Fitting a minibinder to RecX

How do you cover a surface that is oily and charged at the same time? Our site on the regulatory protein RecX from Permianibacter sets leucines and aromatic rings among basic and acidic side chains. A binder has to bury the first group without stranding the second away from water. All the structures and outcomes we will discuss come from computer models, and none has been checked at the bench.

Here is the target: MRLLARREHAERELRRKLTARGFDASEIDETLRQLQQRDWQSDERYAQSLINTRKQRGQGPRRIAMALQQQGVSGDAVAEADVDWQALAESAIEKYLRNKDTADHAVRMKALRHLVQKGFTPATAKTALANYQHRNR

And here is the starting binder, 81 residues long: SRGARLVRAVQRLLEAGDARGALRVVEGIDAEDLDPETFDRLFDVTAQGLRRAMEAGESDEDEDDILTSLGILIRLRRAAQ

The binder works mainly through its fourth helix. Its L67 and L70 rest on target L18, and its I74 lies against target F23, E27 and T31. Around them, binder E63, D64, R77 and R78 form salt bridges with target K17, R21, E30 and E27, respectively. From the third helix, F43 leans on target Q34 and R38. Mutations always refer to the binder, and each candidate is built on the best design so far and compared with it.

The short version for A56Q/I74H/R75W: much worse predicted binding. The model finds no convincing way to dock it. Binder I74 and R75 both lay against target F23, while A56 had no steady partner. Two rings may be too bulky for that patch, though we cannot separate the three mutations.

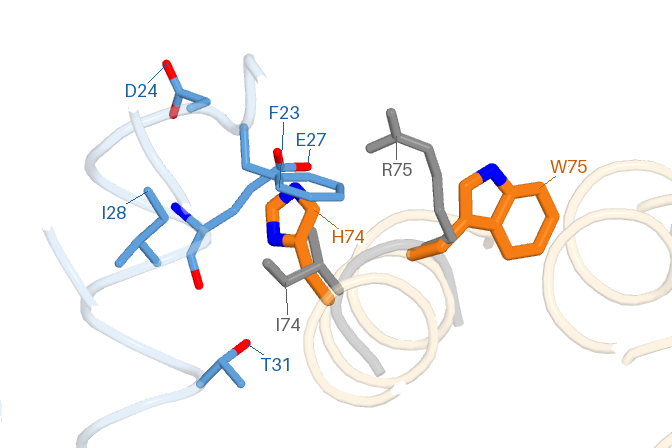
I74H and R75W overlaid on the earlier pose near target F23, E27 and T31, with old side chains gray, new ones orange and target residues blue. The close-ups each come from a single predicted structure, whose polar contacts are dashed; the description keeps to bonds found in a majority of the models.

Next comes A56L/R77H, which is predicted neither to help nor to hurt binding. Position 56 stays out of contact. Histidine 77 gives up the arginine's packing and salt bridge with target E30 but keeps a hydrogen bond to target Q34. Meanwhile, binder R51 settles on target W40 and binder R75 pairs with target E27, perhaps making up the loss. We keep the starting design.

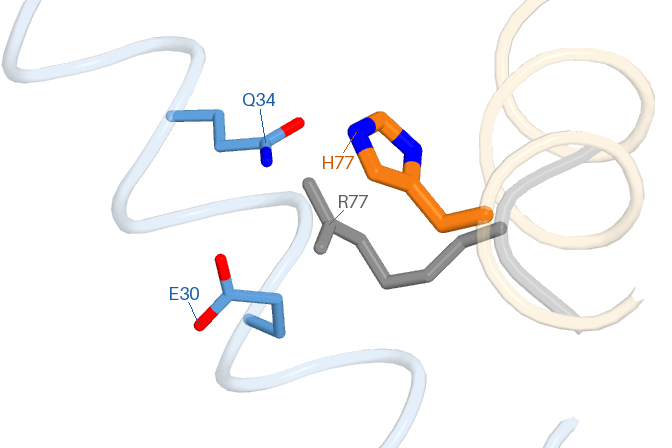
R77H beside target E30 and Q34.

With F43S/M54F/S59W, the binder is expected to fall far short of the best design so far. No reliable pose emerges. Serine removes the ring that covered target Q34 and R38, a plausible cost. But M54, which grazed target R6 and W40, and the uninvolved loop residue S59 both grow large rings, so crowding could also contribute.

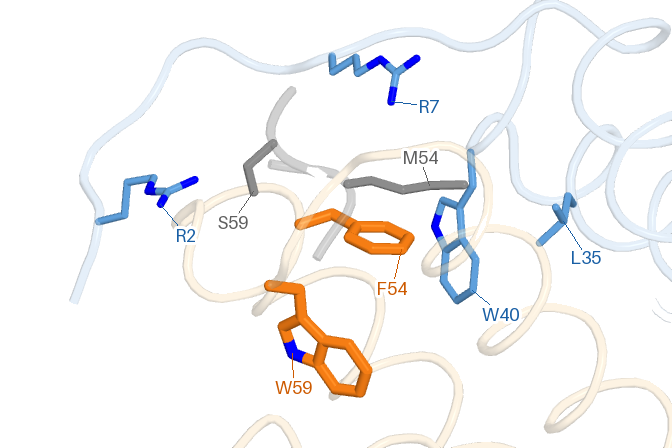
M54F and S59W overlaid on the earlier pose, with target R2, R7, L35 and W40.

For Q48R/R77M, binding is predicted to be much weaker. The model cannot place this candidate with confidence. Unlike histidine, methionine cannot be expected to preserve the hydrogen bond to target Q34, which may matter. Alternatively, replacing the noncontacting Q48 with arginine adds positive charge against an already arginine-rich site.

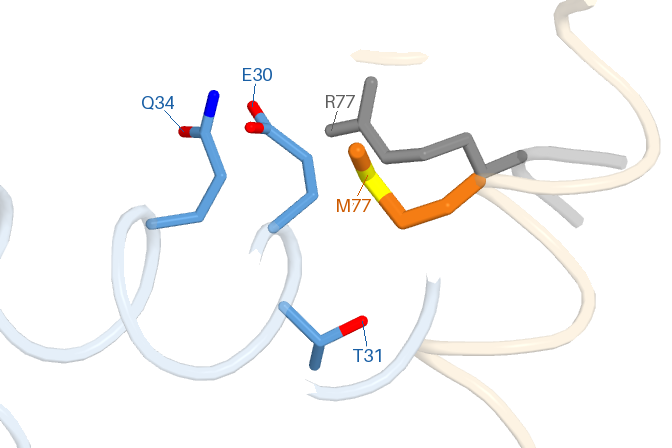
R77M near target E30, T31 and Q34.

We evaluate A9E/E58D/I74T, and it sharply hurts predicted binding. The docking is uncertain. Binder A9 had no steady contact, E58 lay against target R7, and aspartate has less reach. Threonine puts a hydroxyl where I74 offered only hydrocarbon to target F23 and T31, which could make burial costlier.

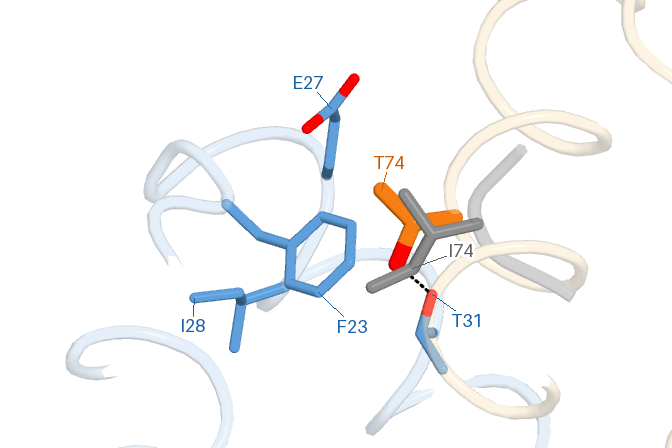
I74T among target F23, E27, I28 and T31.

Assessed in the model, G57Y/L73R badly underperforms the best design so far. It has no trustworthy pose, and the old contacts explain little: G57 had no regular partner, and L73 only brushed target T31. Losing a flexible loop glycine or charging a helix leucine might disturb the binder's own fold.

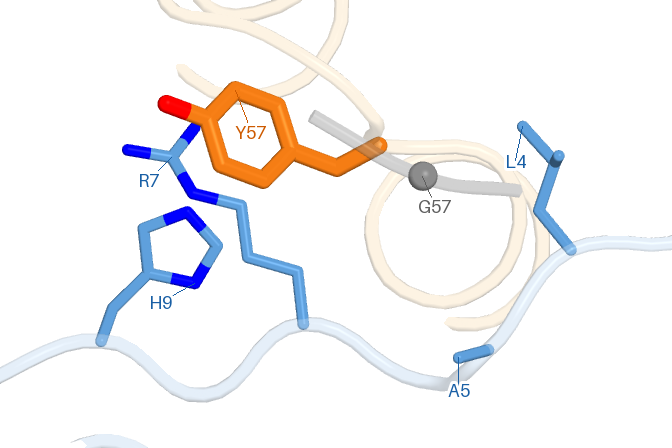
G57Y overlaid on the earlier pose near target L4, A5, R7 and H9.

The short version for E58Q/I74K: binding is expected to be far weaker. Again the binder finds no clear seat. Glutamine removes a negative charge beside target R7. Lysine might seem a good partner for target E27, but it also brings a charge to the spot where isoleucine covered target F23.

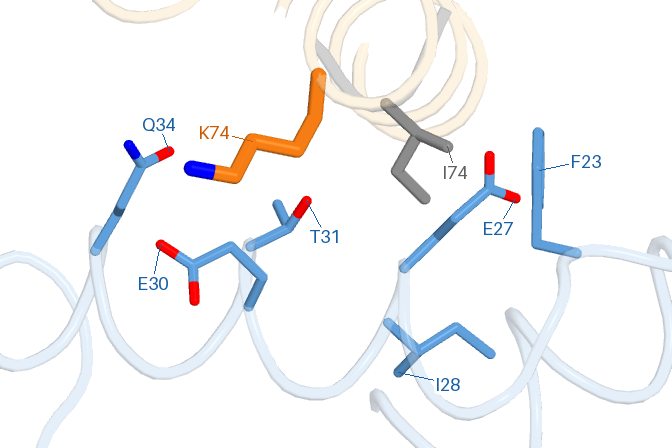
I74K overlaid on the earlier pose, with target F23, E27, E30 and T31.

Now A47Y/L67Q, which is computed to hurt binding severely. No dependable complex forms in the model. Binder L67 lay across target L18 and the stems of K17 and R21, whose long carbon chains offer greasy surface despite their charged tips. Glutamine probably suits that surface poorly, and tyrosine may not fit where A47 just reached target W40.

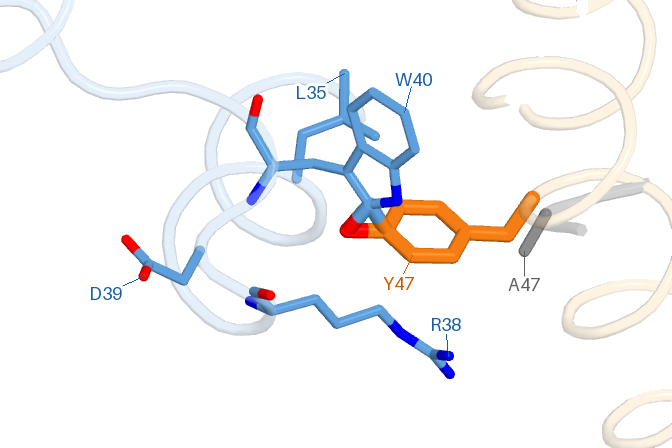
A47Y near target L35, R38, D39 and W40.

With S59D/I66L, the binder is predicted to perform like the best design so far. Position 59 still has no steady partner. Leucine 66 rests on target H9, which isoleucine only skimmed, but the added contact brings no clear benefit, and we leave both mutations behind.

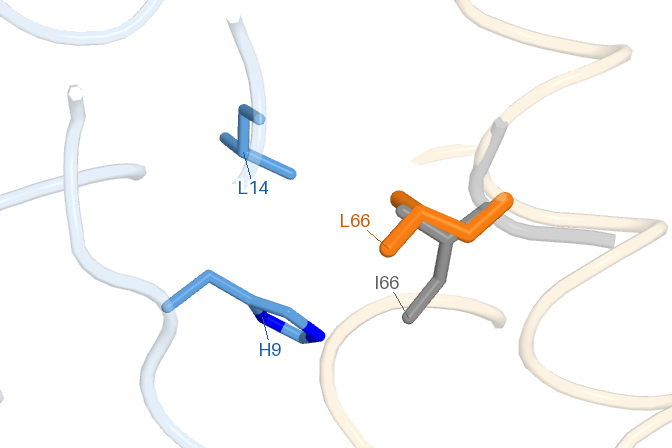
I66L beside target H9 and L14.

For S59D/T68Y, the computed result is much worse binding. The model loses confidence in the pose. Since S59D was tolerated a moment ago, suspicion falls on T68Y. The small threonine hydrogen-bonded to target R21, and tyrosine holds its hydroxyl much farther out, on a ring that needs room.

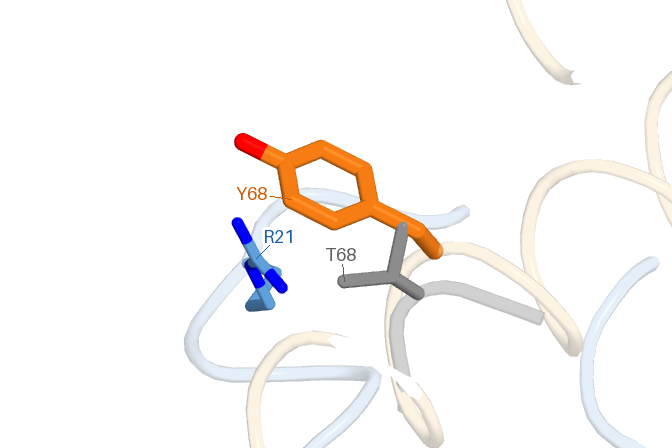
T68Y beside target R21.

We turn to A47V/L70N, which does great harm to predicted binding. Its placement is unresolved. Binder L70 sat on target L18 and L35, and leucines offer no hydrogen bonds to an asparagine amide. That is a likely penalty, although the extra bulk of valine near target W40 may share the blame.

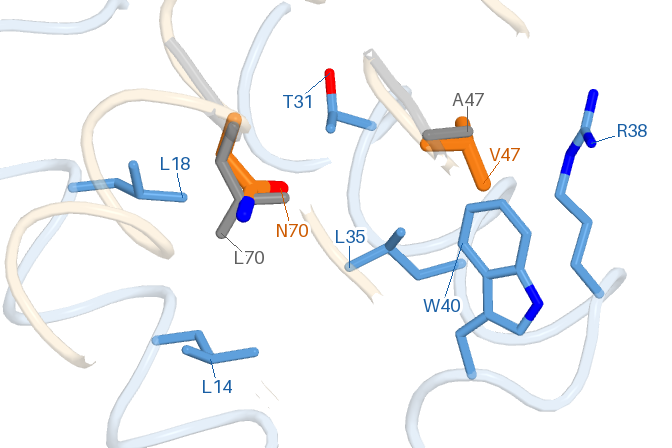
L70N and A47V overlaid on the earlier pose, with target L14, L18, L35 and W40.

Assessed next, R51S/L67Q is expected to underperform the best design so far. The drop is clear, though less severe, and no firm pose appears. Serine removes a glancing contact with target W40. Both candidates carrying L67Q have lost ground, which suggests, without isolating it, that target K17 and L18 favor a hydrophobic neighbor.

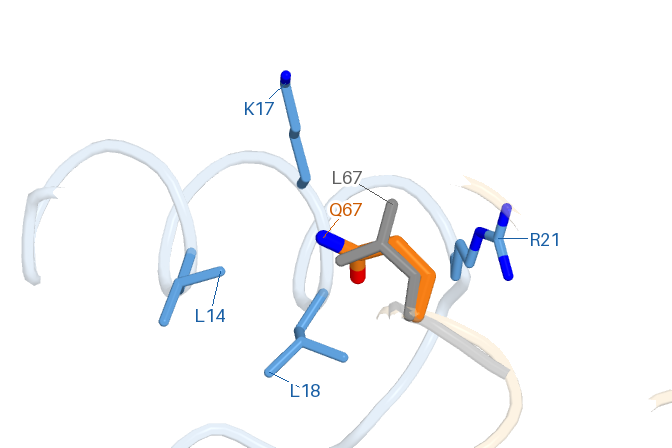
L67Q overlaid on the earlier pose against target L14, K17, L18 and R21.

The short version for R51Y/I72V/I74V: better predicted binding. Tyrosine 51 packs against target W40, which arginine hardly reached. The pose shifts, so that V72 now meets target F23 and V74 sits on target E30 and T31. Binder F43, Q48 and M54 pick up target T31, W40 and H9, respectively, while binder E63 lets go of target K17 and binder L67 leaves target R21. Unlike histidine, threonine or lysine, valine keeps position 74 nonpolar, which may be why it is accepted. All three mutations go forward and share the credit.

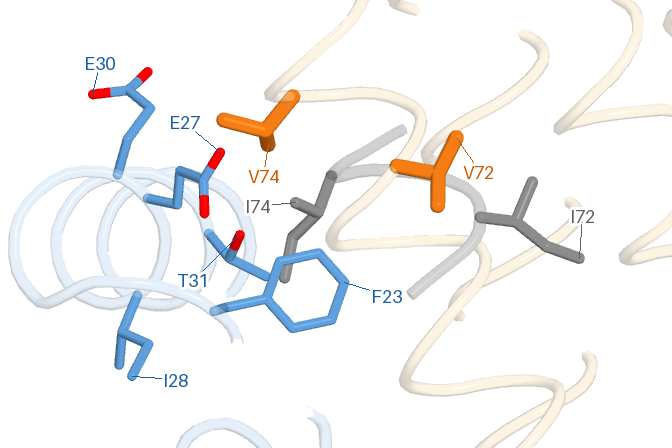
I74V and I72V near target F23, E27, E30 and T31.

We evaluate Y51D/D64P, and it helps predicted binding. Aspartate 51 leaves target W40 for target R6, where a negative charge is plausibly welcome. Binder D64, which in the shifted pose paired with target K17, becomes a proline that keeps only the packing on target R21. Proline often suits the start of a helix and may steady this one. Binder E63 regains target K17 and hydrogen-bonds to target H9, though it nears the like charge of target E13, and binder M54 and L67 lose target H9 and L18. The pair joins the best design so far.

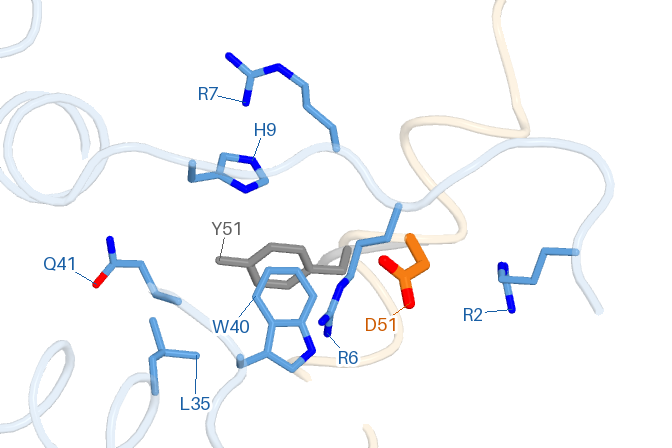
Y51D with target R6, R7, H9 and W40.

With E55Y/E63Q, the modelled binder is about level with the best design so far. Tyrosine 55 reaches target L4, A5 and R6, where glutamate had no steady contact. Glutamine 63 escapes the repulsion from target E13, but loses the bond to target H9 and trades the salt bridge with target K17 for a hydrogen bond. Binder R78 also pairs with target D24. Gains and losses may cancel, and neither mutation is kept.

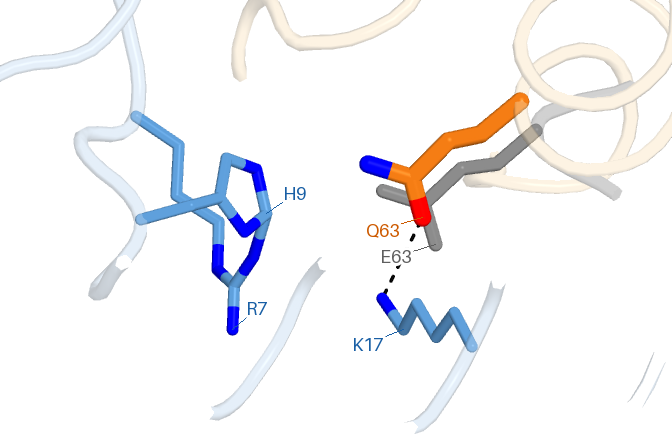
E63Q near target R7, H9 and K17.

For F39Y/D51Y, binding is predicted to be stronger. Tyrosine 39 keeps the ring on target Q34 and adds a hydrogen bond to it. Back at position 51, tyrosine now touches target R6, H9 and W40 and hydrogen-bonds to the W40 backbone. As the pose shifts, binder D40 and D44 bond to target R38 and W40, and binder M54 recovers target H9, while binder E63 leaves target H9 and E13 and binder L67 leaves target L14. Both mutations are carried forward. Having seen gains on both removing and restoring this tyrosine, we should wonder whether the earlier one owed more to D64P.

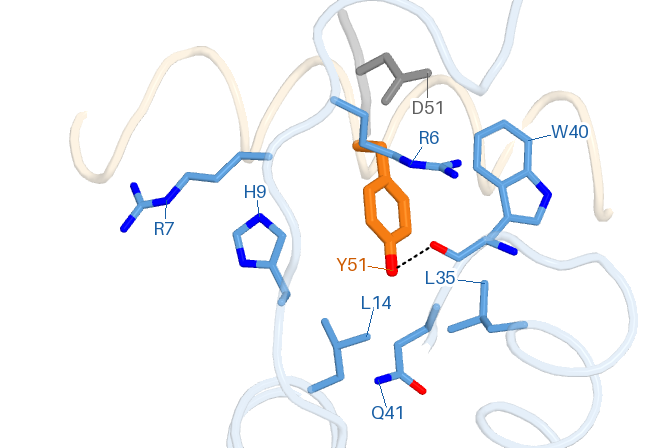
D51Y among target R6, H9, L14 and W40.

We evaluate E55L/R78H, which hurts predicted binding greatly. In the current pose, binder E55 hydrogen-bonds to the backbone of target R7, and binder R78 bonds to both the backbone and side chain of target S26. Leucine merely rests on target R6, and histidine on target E30. Exchanging hydrogen bonds for simple contact at both ends of the interface probably explains the drop.

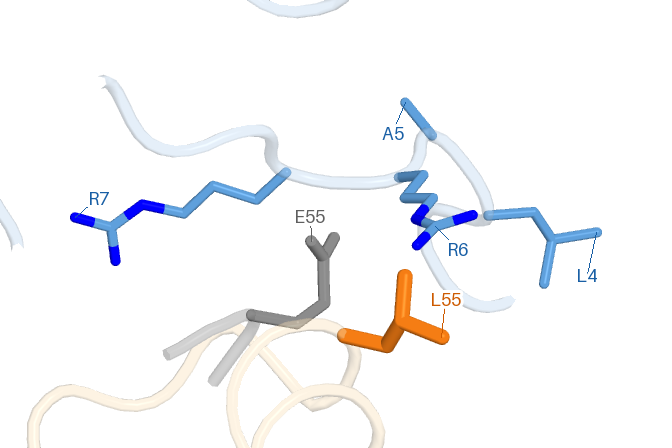
E55L beside target L4, A5, R6 and R7.

The best design overall is therefore the one made by F39Y/D51Y. It differs from the start by F39Y/R51Y/D64P/I72V/I74V, has a confidently modelled interface, and is predicted to bind far better.

Its sequence is: SRGARLVRAVQRLLEAGDARGALRVVEGIDAEDLDPETYDRLFDVTAQGLYRAMEAGESDEDEPDILTSLGVLVRLRRAAQ

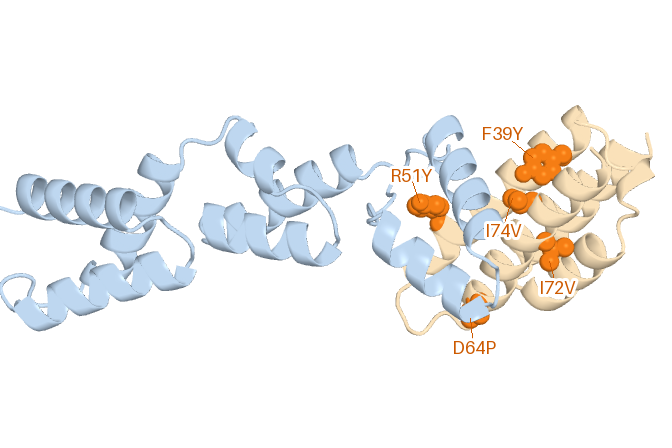
The whole final complex, with the target pale blue, the binder pale orange and side chains that differ from the start as orange spheres.

So what does this target want? The predictions favor a nonpolar middle: leucine at binder position 67 against target K17 and L18, leucine retained at 70, and a compact hydrophobe such as valine at 74 against target T31. Along the third helix they favor aromatics, with F43 on target Q34, L35 and R38, and tyrosines at 39 and 51 that both pack and hydrogen-bond at target Q34 and W40.

Around that middle, they favor well-placed polar partners: binder D40 and D44 for target R38, E55 for the target R7 backbone, E63 or a glutamine for target K17, T68 for target R21, R75 for target E27 and R78 for target S26. Proline suits position 64, beside target R21. They argue against polar or charged side chains at 67, 70 and 74, a bulky ring at 68, and giving up the hydrogen bonds at 55 and 78 together. Because every candidate combines mutations, take each single-position preference as an inference.